# Design review: a minibinder against a Bacteroidota plasmid stabilization protein

The target is a plasmid stabilization protein from Bacteroidota, or possibly one domain of it. Its binding site combines a strand near the N-terminus with two helices, where acidic side chains surround small nonpolar and aromatic ones.

Target sequence: MVSRKIVIKQTVAESIAEVSWYLESEGLPATAEKFADDVYDFIERLGDNRKRYKTCREPQRTLMGYKCISYKKKYTIVFIELDAEIIICEFIPSKMIHW

Starting binder, 94 residues: RSNMEIELDFNFKGSPEKRAALDALAERMRELLAEDGIKISQENAASIVSELGQRLFPDSDGNFDPSEITEEQLERQVAIVKSNRRYFPALFQV

In silico complex, binder last:
Amino acid sequence: MVSRKIVIKQTVAESIAEVSWYLESEGLPATAEKFADDVYDFIERLGDNRKRYKTCREPQRTLMGYKCISYKKKYTIVFIELDAEIIICEFIPSKMIHW
Amino acid sequence: RSNMEIELDFNFKGSPEKRAALDALAERMRELLAEDGIKISQENAASIVSELGQRLFPDSDGNFDPSEITEEQLERQVAIVKSNRRYFPALFQV
Repeated sequence: MVSRKIVIKQTVAESIAEVSWYLESEGLPATAEKFADDVYDFIERLGDNRKRYKTCREPQRTLMGYKCISYKKKYTIVFIELDAEIIICEFIPSKMIHW
Repeated sequence: RSNMEIELDFNFKGSPEKRAALDALAERMRELLAEDGIKISQENAASIVSELGQRLFPDSDGNFDPSEITEEQLERQVAIVKSNRRYFPALFQV
């Protein structure tokens, strides 16, 4: 069984790192490391070939064929789901999306 | 995490003088990373700086002036790159 390859846009990696960096700046380095590790573990699991995801309900992203998934009820991960790969396009606070 | 990779895009459209400034920032990034024993290719560093400039100057469409990127902004980007090291080891093989 083959997992789909995960391709992460630089802006997504930067978004995740900026949250971690913010947590470090608040005196929480262990929390910062755990946050990043947990996000990337979650993202990696999206590659499971047995899983398929629904399009976003947000109109603009639905039109473009993007998929959305909630992370910890605080962030939304926006991605493109292809046969052999998943392309992670955005990691943003869910409140920034016009549902 | 062996099945994850980061996508680096390079879309810089500045003049030769601006391109030289971009390459100088990329070399500066490489110097800062090297202080911690971290190696990255000039090509990858230039792509990261180009992405930083596009984020800072979103209306530029790849034609920003790299001299407008401050040392503080570059150092913040270097810190982000260091944070990403453990997740994308292929980025750091030269």

The binder pairs its first strand with the target's strand and lays helices 2 and 3 against the helical surface. All structures and changes in binding here are predictions, not measurements. Each variant is built on and compared with the reference, the best design up to that point. Replacements are always in the binder, and target residues are marked as such.

## Helices 2 and 3

Arg76Glu and Gln77Tyr alter helix 3, where the arginine rests on target Trp21 and the glutamine hydrogen-bonds to target Glu14. The pair is predicted to diminish binding sharply. No reliable pose emerges, so new contacts are unknown. Repulsion from the acidic surface or crowding by tyrosine could be responsible.

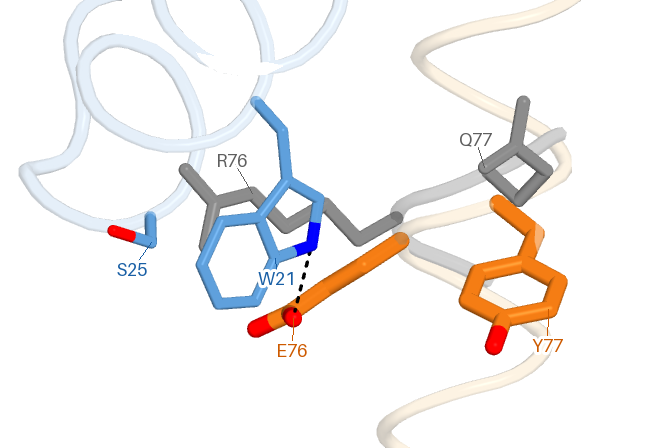
Arg76Glu and Gln77Tyr near target Trp21 and Ser25, with old side chains gray, new ones orange and target residues blue. Throughout, dashed lines are the polar contacts of just the one model drawn; the discussion ignores those that don't recur across predictions.

Ile48Phe and Glu51Ser replace two helix 2 residues that touch target Gln10, with Ile48 also hydrogen-bonding to it through the backbone. This variant is a far better predicted binder and becomes the reference. Phe48 lies against target Glu14, and Ser51 hydrogen-bonds to the same glutamate. Exchanging an acid for a small donor plausibly suits this spot, though neither replacement is tested alone.

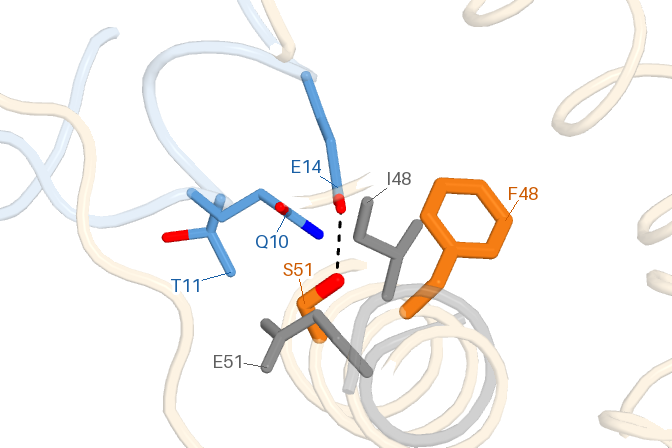
Ile48Phe and Glu51Ser with target Gln10, Thr11 and Glu14.

Arg55Met removes a helix 2 arginine that contacts target Thr11 and forms salt bridges with target Glu14 and Glu18. It is expected to reduce affinity greatly. Methionine touches target Gln10, Thr11 and Glu14 but cannot pair with a charge, which suggests that this reference depends on the bridges.

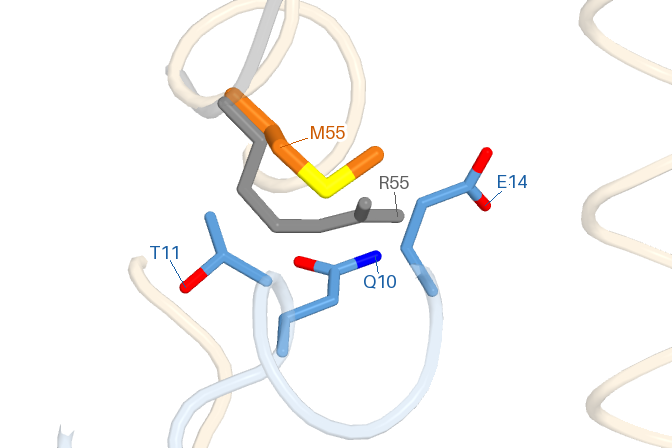
Arg55Met with target Gln10, Thr11 and Glu14.

## Around target Gln10

Leu8Ala shortens a loop residue that follows the binder's first strand and leans on target Gln10. The replacement is predicted to be very harmful. Alanine still reaches that glutamine, so the local contact does not explain the result. Farther away, helix 3 loses polar links to target Glu24 and Glu33, hinting that leucine helps position the binder.

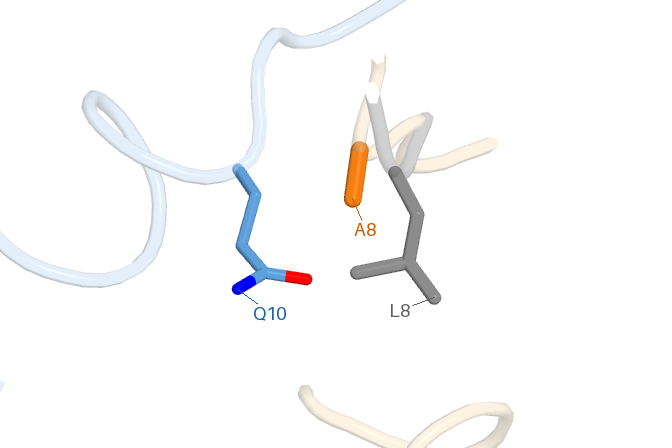
Leu8Ala beside target Gln10.

Phe88Arg changes the loop after helix 3, where the ring covers target Gln10, Ala13, Glu14 and Ala17. The result is a much poorer predicted binder. Arginine finds no lasting partner, probably because a charged, flexible chain matches the small alanine patch badly.

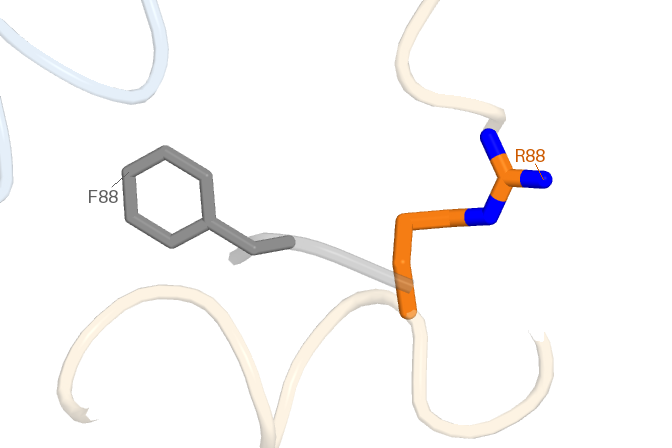
Phe88Arg, with no target residue near enough to be drawn.

Arg55Asp reverses the charge that pairs with target Glu14 and Glu18. It is predicted to diminish binding greatly. Aspartate hydrogen-bonds to the backbone of target Gln10, the pose shifts, and binder Phe48 and Ser51 lose hold of target Glu14. As with methionine, the missing salt bridges are a likely cost in this setting.

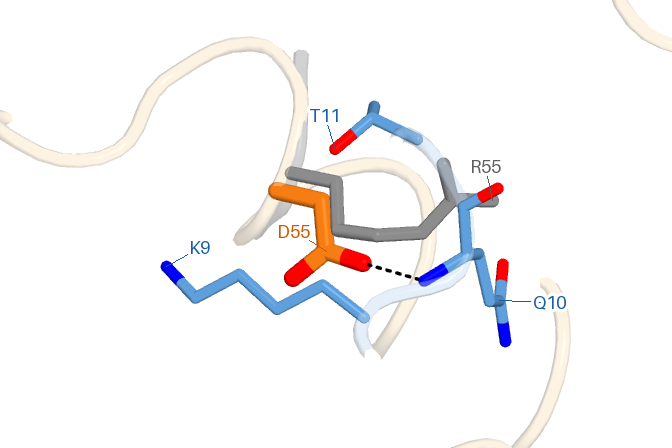
Arg55Asp with target Lys9, Gln10 and Thr11.

## The helix bearing target Tyr40

Arg86Val and Tyr87Phe fall in helix 3. Arg86 pairs with target Glu33, while Tyr87 sits against target Ala36 and Tyr40 and hydrogen-bonds to target Asp37. The variant is expected to reduce affinity substantially. Phenylalanine keeps the nonpolar contacts without the hydrogen bond, and valine has no stable contact. Either lost polar link could matter.

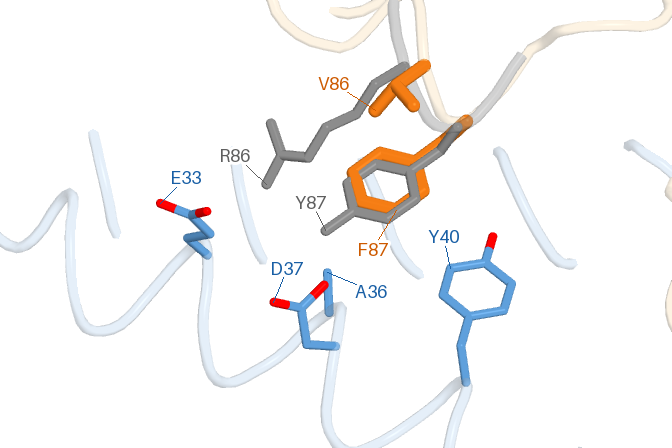
Arg86Val and Tyr87Phe with target Glu33, Ala36, Asp37 and Tyr40.

Arg1Ala and Tyr87Ala trim the same tyrosine and the N-terminal arginine, which bridges to target Asp41, bonds to the backbone of target Asp37 and touches target Tyr40 and Glu44. Together they are predicted to be severely harmful. The binder has no dependable placement, perhaps because both large side chains gripping this helix disappear at once.

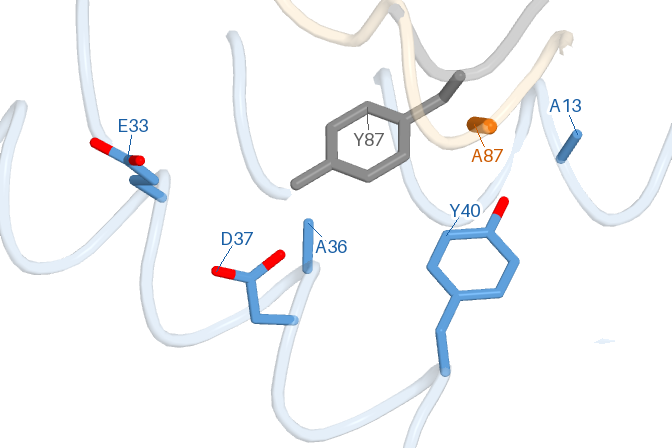
Tyr87Ala with target Ala13, Glu33, Ala36, Asp37 and Tyr40.

Arg1Met and Ile6Met change that arginine and a strand residue nestled among target Ile8, Gln10, Ala13 and Tyr40. This is a far poorer predicted binder. Met1 makes no consistent contact, and Met6 keeps its neighbors except target Tyr40. Looser contact around that ring may contribute, but the two effects cannot be separated.

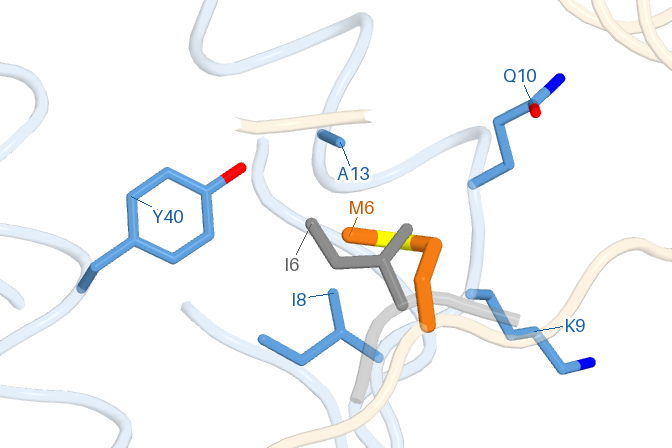
Ile6Met with target Ile8, Lys9, Gln10, Ala13 and Tyr40.

## From the target strand to Trp21

Phe48Lys replaces the helix 2 ring lying against target Glu14. It is predicted to boost binding, and the variant becomes the reference. Lysine runs alongside target Gln10 and hydrogen-bonds to it, as binder Asp9 and Ser47 now also do. This polar network, perhaps with the added positive charge, may account for the gain.

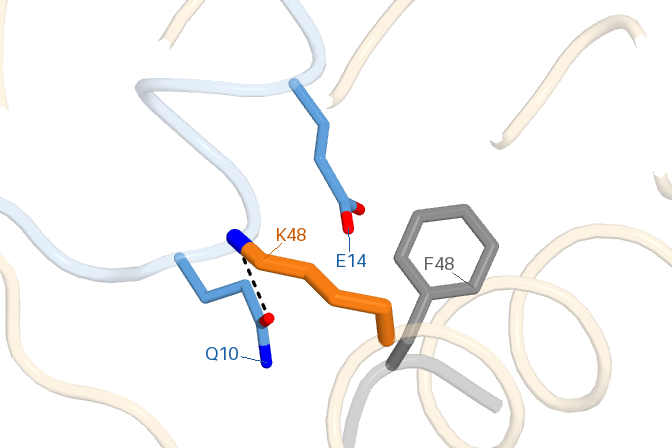
Phe48Lys with target Gln10 and Glu14.

Arg76Glu and Gln77Asn replace residues that, in this reference, contact target Trp21 and hydrogen-bond to target Glu14, respectively. They are expected to reduce affinity sharply. Again the pose is uncertain. Both variants containing Glu76 fare badly, which casts suspicion on the charge reversal, although both also lose Gln77.

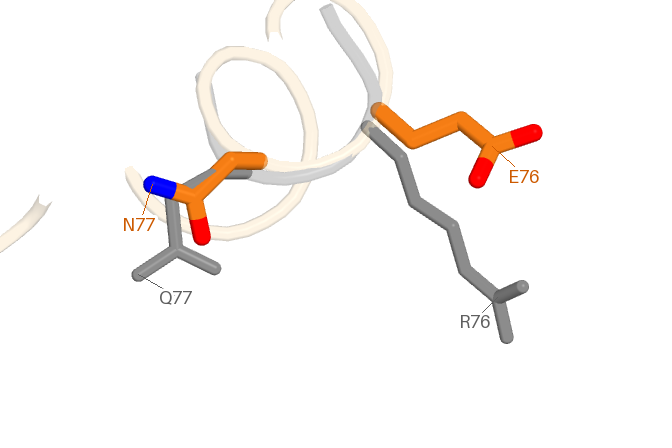
Arg76Glu and Gln77Asn, with no target residue within drawing distance.

Ser83Ile and Asn84Ile alter helix 3, where serine only grazes target Ala17 and asparagine meets target Ala13. The pair is predicted to be helpful and is carried into the reference. Ile83 spans target Ala17, Ser20 and Trp21, Ile84 contacts target Ala13 and Glu14, and binder Arg86 gains a salt bridge to target Glu24. Fuller burial of the alanine patch is the likely benefit.

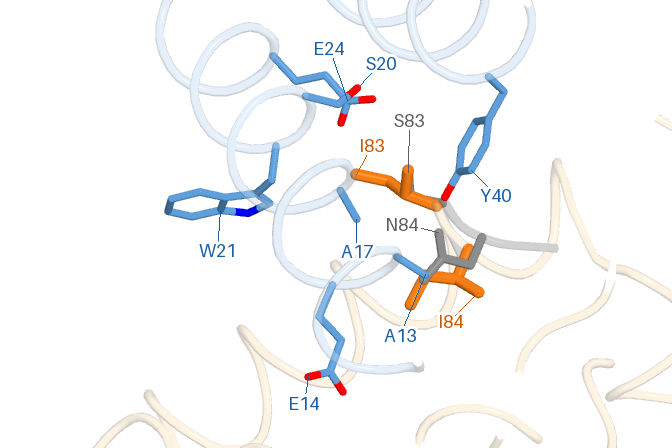
Ser83Ile and Asn84Ile with target Ala13, Glu14, Ala17, Ser20 and Trp21.

Glu7Arg changes a strand residue whose backbone pairs with target Ile8 and Gln10, while Ile83Leu reshapes the side chain over target Ala17, Ser20 and Trp21. The variant is a poorer predicted binder. Both positions keep their partners, so their contacts offer no explanation, though hydrogen bonds from binder Asp9 and Gln77 disappear.

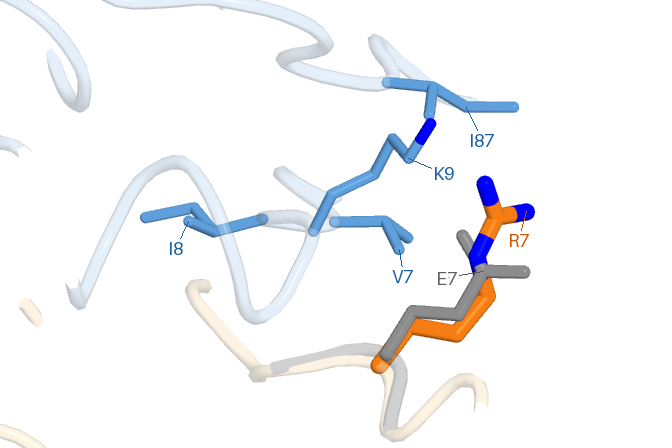
Glu7Arg with target Val7, Ile8, Lys9 and Ile87.

Ile83Ser and Pro89Arg replace that same isoleucine and a loop proline with no regular target partner. They are predicted to diminish binding strongly. Serine merely brushes target Ala17, Arg89 stays unengaged, and binder Arg86 loses its bridge. Uncovering the nonpolar patch is a plausible cause, but removing proline might also loosen the loop.

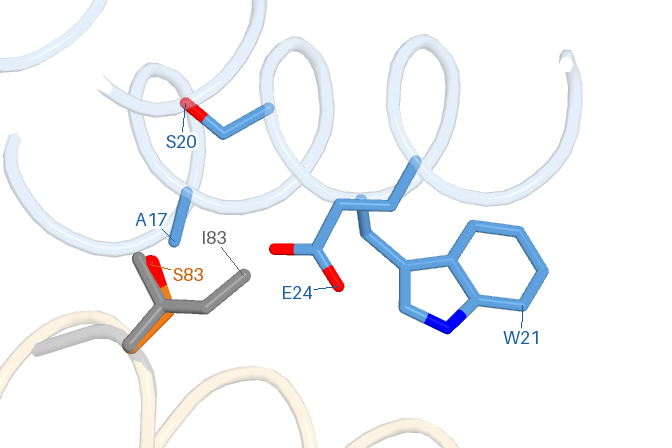
Ile83Ser with target Ala17, Ser20, Trp21 and Glu24.

## The acidic rim and its neighbors

Arg1Met and Lys48Phe remove an arginine now bridging target Asp37 and Asp41 and the lysine bonded to target Gln10. The combination is predicted to be harmless, with no clear gain, so the reference stands. Met1 retains a backbone hydrogen bond to target Glu44, and Phe48 touches target Gln10. Given the earlier preference for lysine, the contacts do not fully explain this, though binder Leu8 and the Asp9 backbone may compensate by engaging that glutamine.

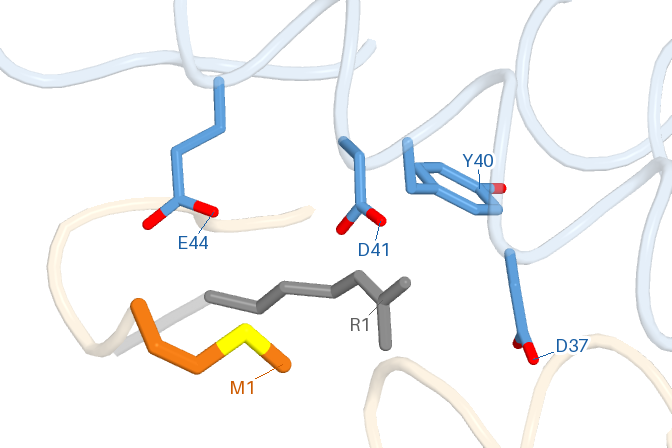
Arg1Met with target Asp37, Tyr40, Asp41 and Glu44.

Gln77Met takes away the helix 3 amide that hydrogen-bonds to target Glu14. It is expected to reduce affinity. Methionine settles on no target residue, and binder Arg55 loses its bridge to the same glutamate, suggesting that Gln77 supports a shared polar network.

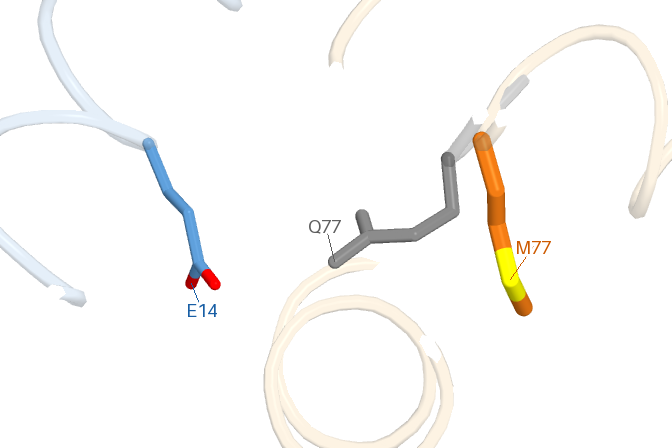
Gln77Met near target Glu14.

Arg55Glu and Phe88Gln replace the arginine paired with target Glu14 and Glu18 and a ring that now rests on target Ile8 and Tyr40. Predicted binding is about unchanged, and the reference is kept. Glu55 sits near the like charge of target Glu18, while Gln88 touches target Tyr40 and hydrogen-bonds to target Asp37. That bond and a new bridge from binder Arg1 to target Glu44 may offset the repulsion, or this reference may rely less on Arg55.

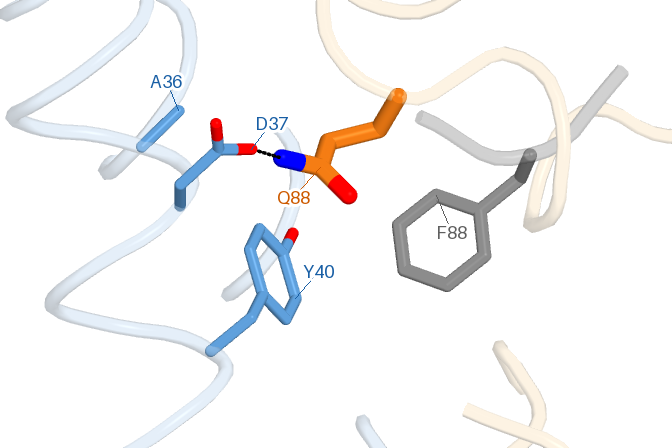
Phe88Gln with target Ala36, Asp37 and Tyr40.

Ile6Phe and Arg86Asn change the strand residue touching target Gln10 and Ala13 and the arginine bridging to target Glu24. The pair is predicted to be very harmful. Phenylalanine keeps the same partners, whereas asparagine holds none. The lost bridge may matter, as in the variant containing Val86, but strain from the larger ring remains possible.

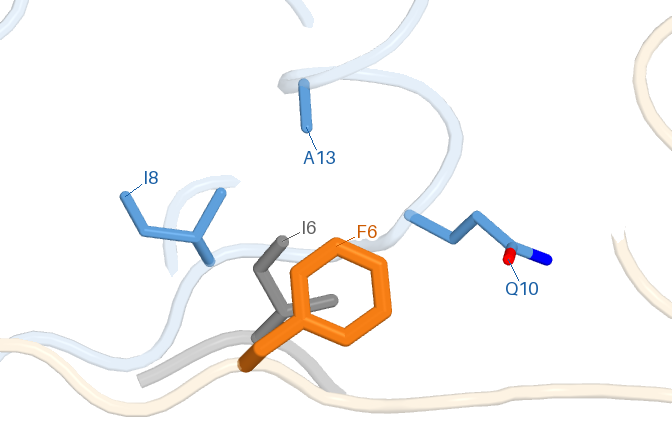
Ile6Phe with target Ile8, Gln10 and Ala13.

Arg1Lys and Ile83Leu exchange the arginine engaging target Asp37, Tyr40, Asp41 and Glu44 and the isoleucine over target Ala17, Ser20 and Trp21. The variant is a much poorer predicted binder. Lysine keeps only target Tyr40 and Asp41, while leucine retains its neighbors. Both Leu83 variants fall behind and one Met1 variant does not, so shape at position 83 may contribute, though it is never isolated.

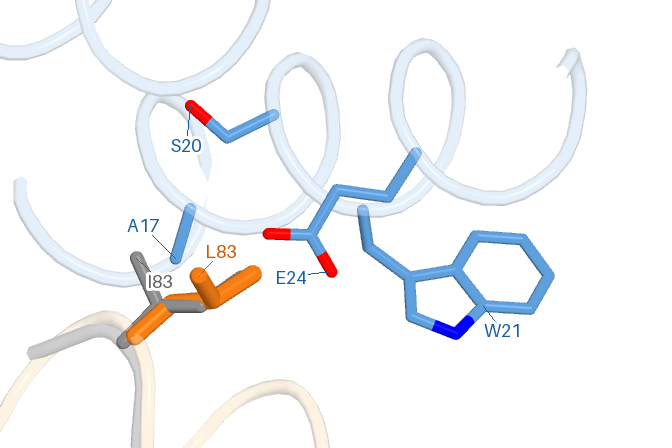
Ile83Leu with target Ala17, Ser20, Trp21 and Glu24.

## The whole interface

The best design carries Ile48Lys, Glu51Ser, Ser83Ile and Asn84Ile. It is a far better predicted binder than the start, with a confidently modelled interface.

Final sequence: RSNMEIELDFNFKGSPEKRAALDALAERMRELLAEDGIKISQENAASKVSSLGQRLFPDSDGNFDPSEITEEQLERQVAIVKIIRRYFPALFQV

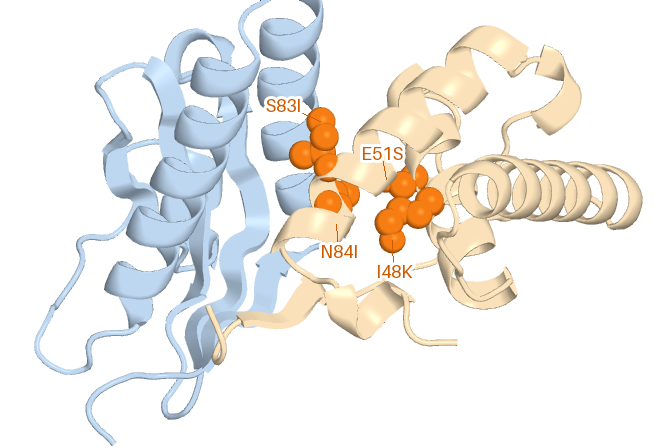
The final complex, with the target pale blue, the binder pale orange and side chains that differ from the start as orange spheres.

The predictions favor a binder whose backbone at positions 3, 5 and 7 pairs with the target strand, and whose helix 3 covers target Ala13, Ala17 and Trp21 with nonpolar side chains, here isoleucines at 80, 83 and 84. Tyr87 and Phe88 meet target Tyr40. At position 88, arginine is disfavored, while glutamine is tolerated alongside Glu55.

Around this core, the predictions favor hydrogen-bond donors and positive charges: Lys48 for target Gln10, Ser51 and Gln77 for target Glu14, and arginines at 1, 55, 76 and 86 for the acidic rim. The needs at positions 1, 48 and 55 depend on the rest of the design. Changes to avoid include alanine at 8, methionine at 77, and methionine or aspartate at 55. Evidence from paired replacements also argues against an acid at 76, serine or leucine at 83, and giving up the polar contacts of Arg86 and Tyr87.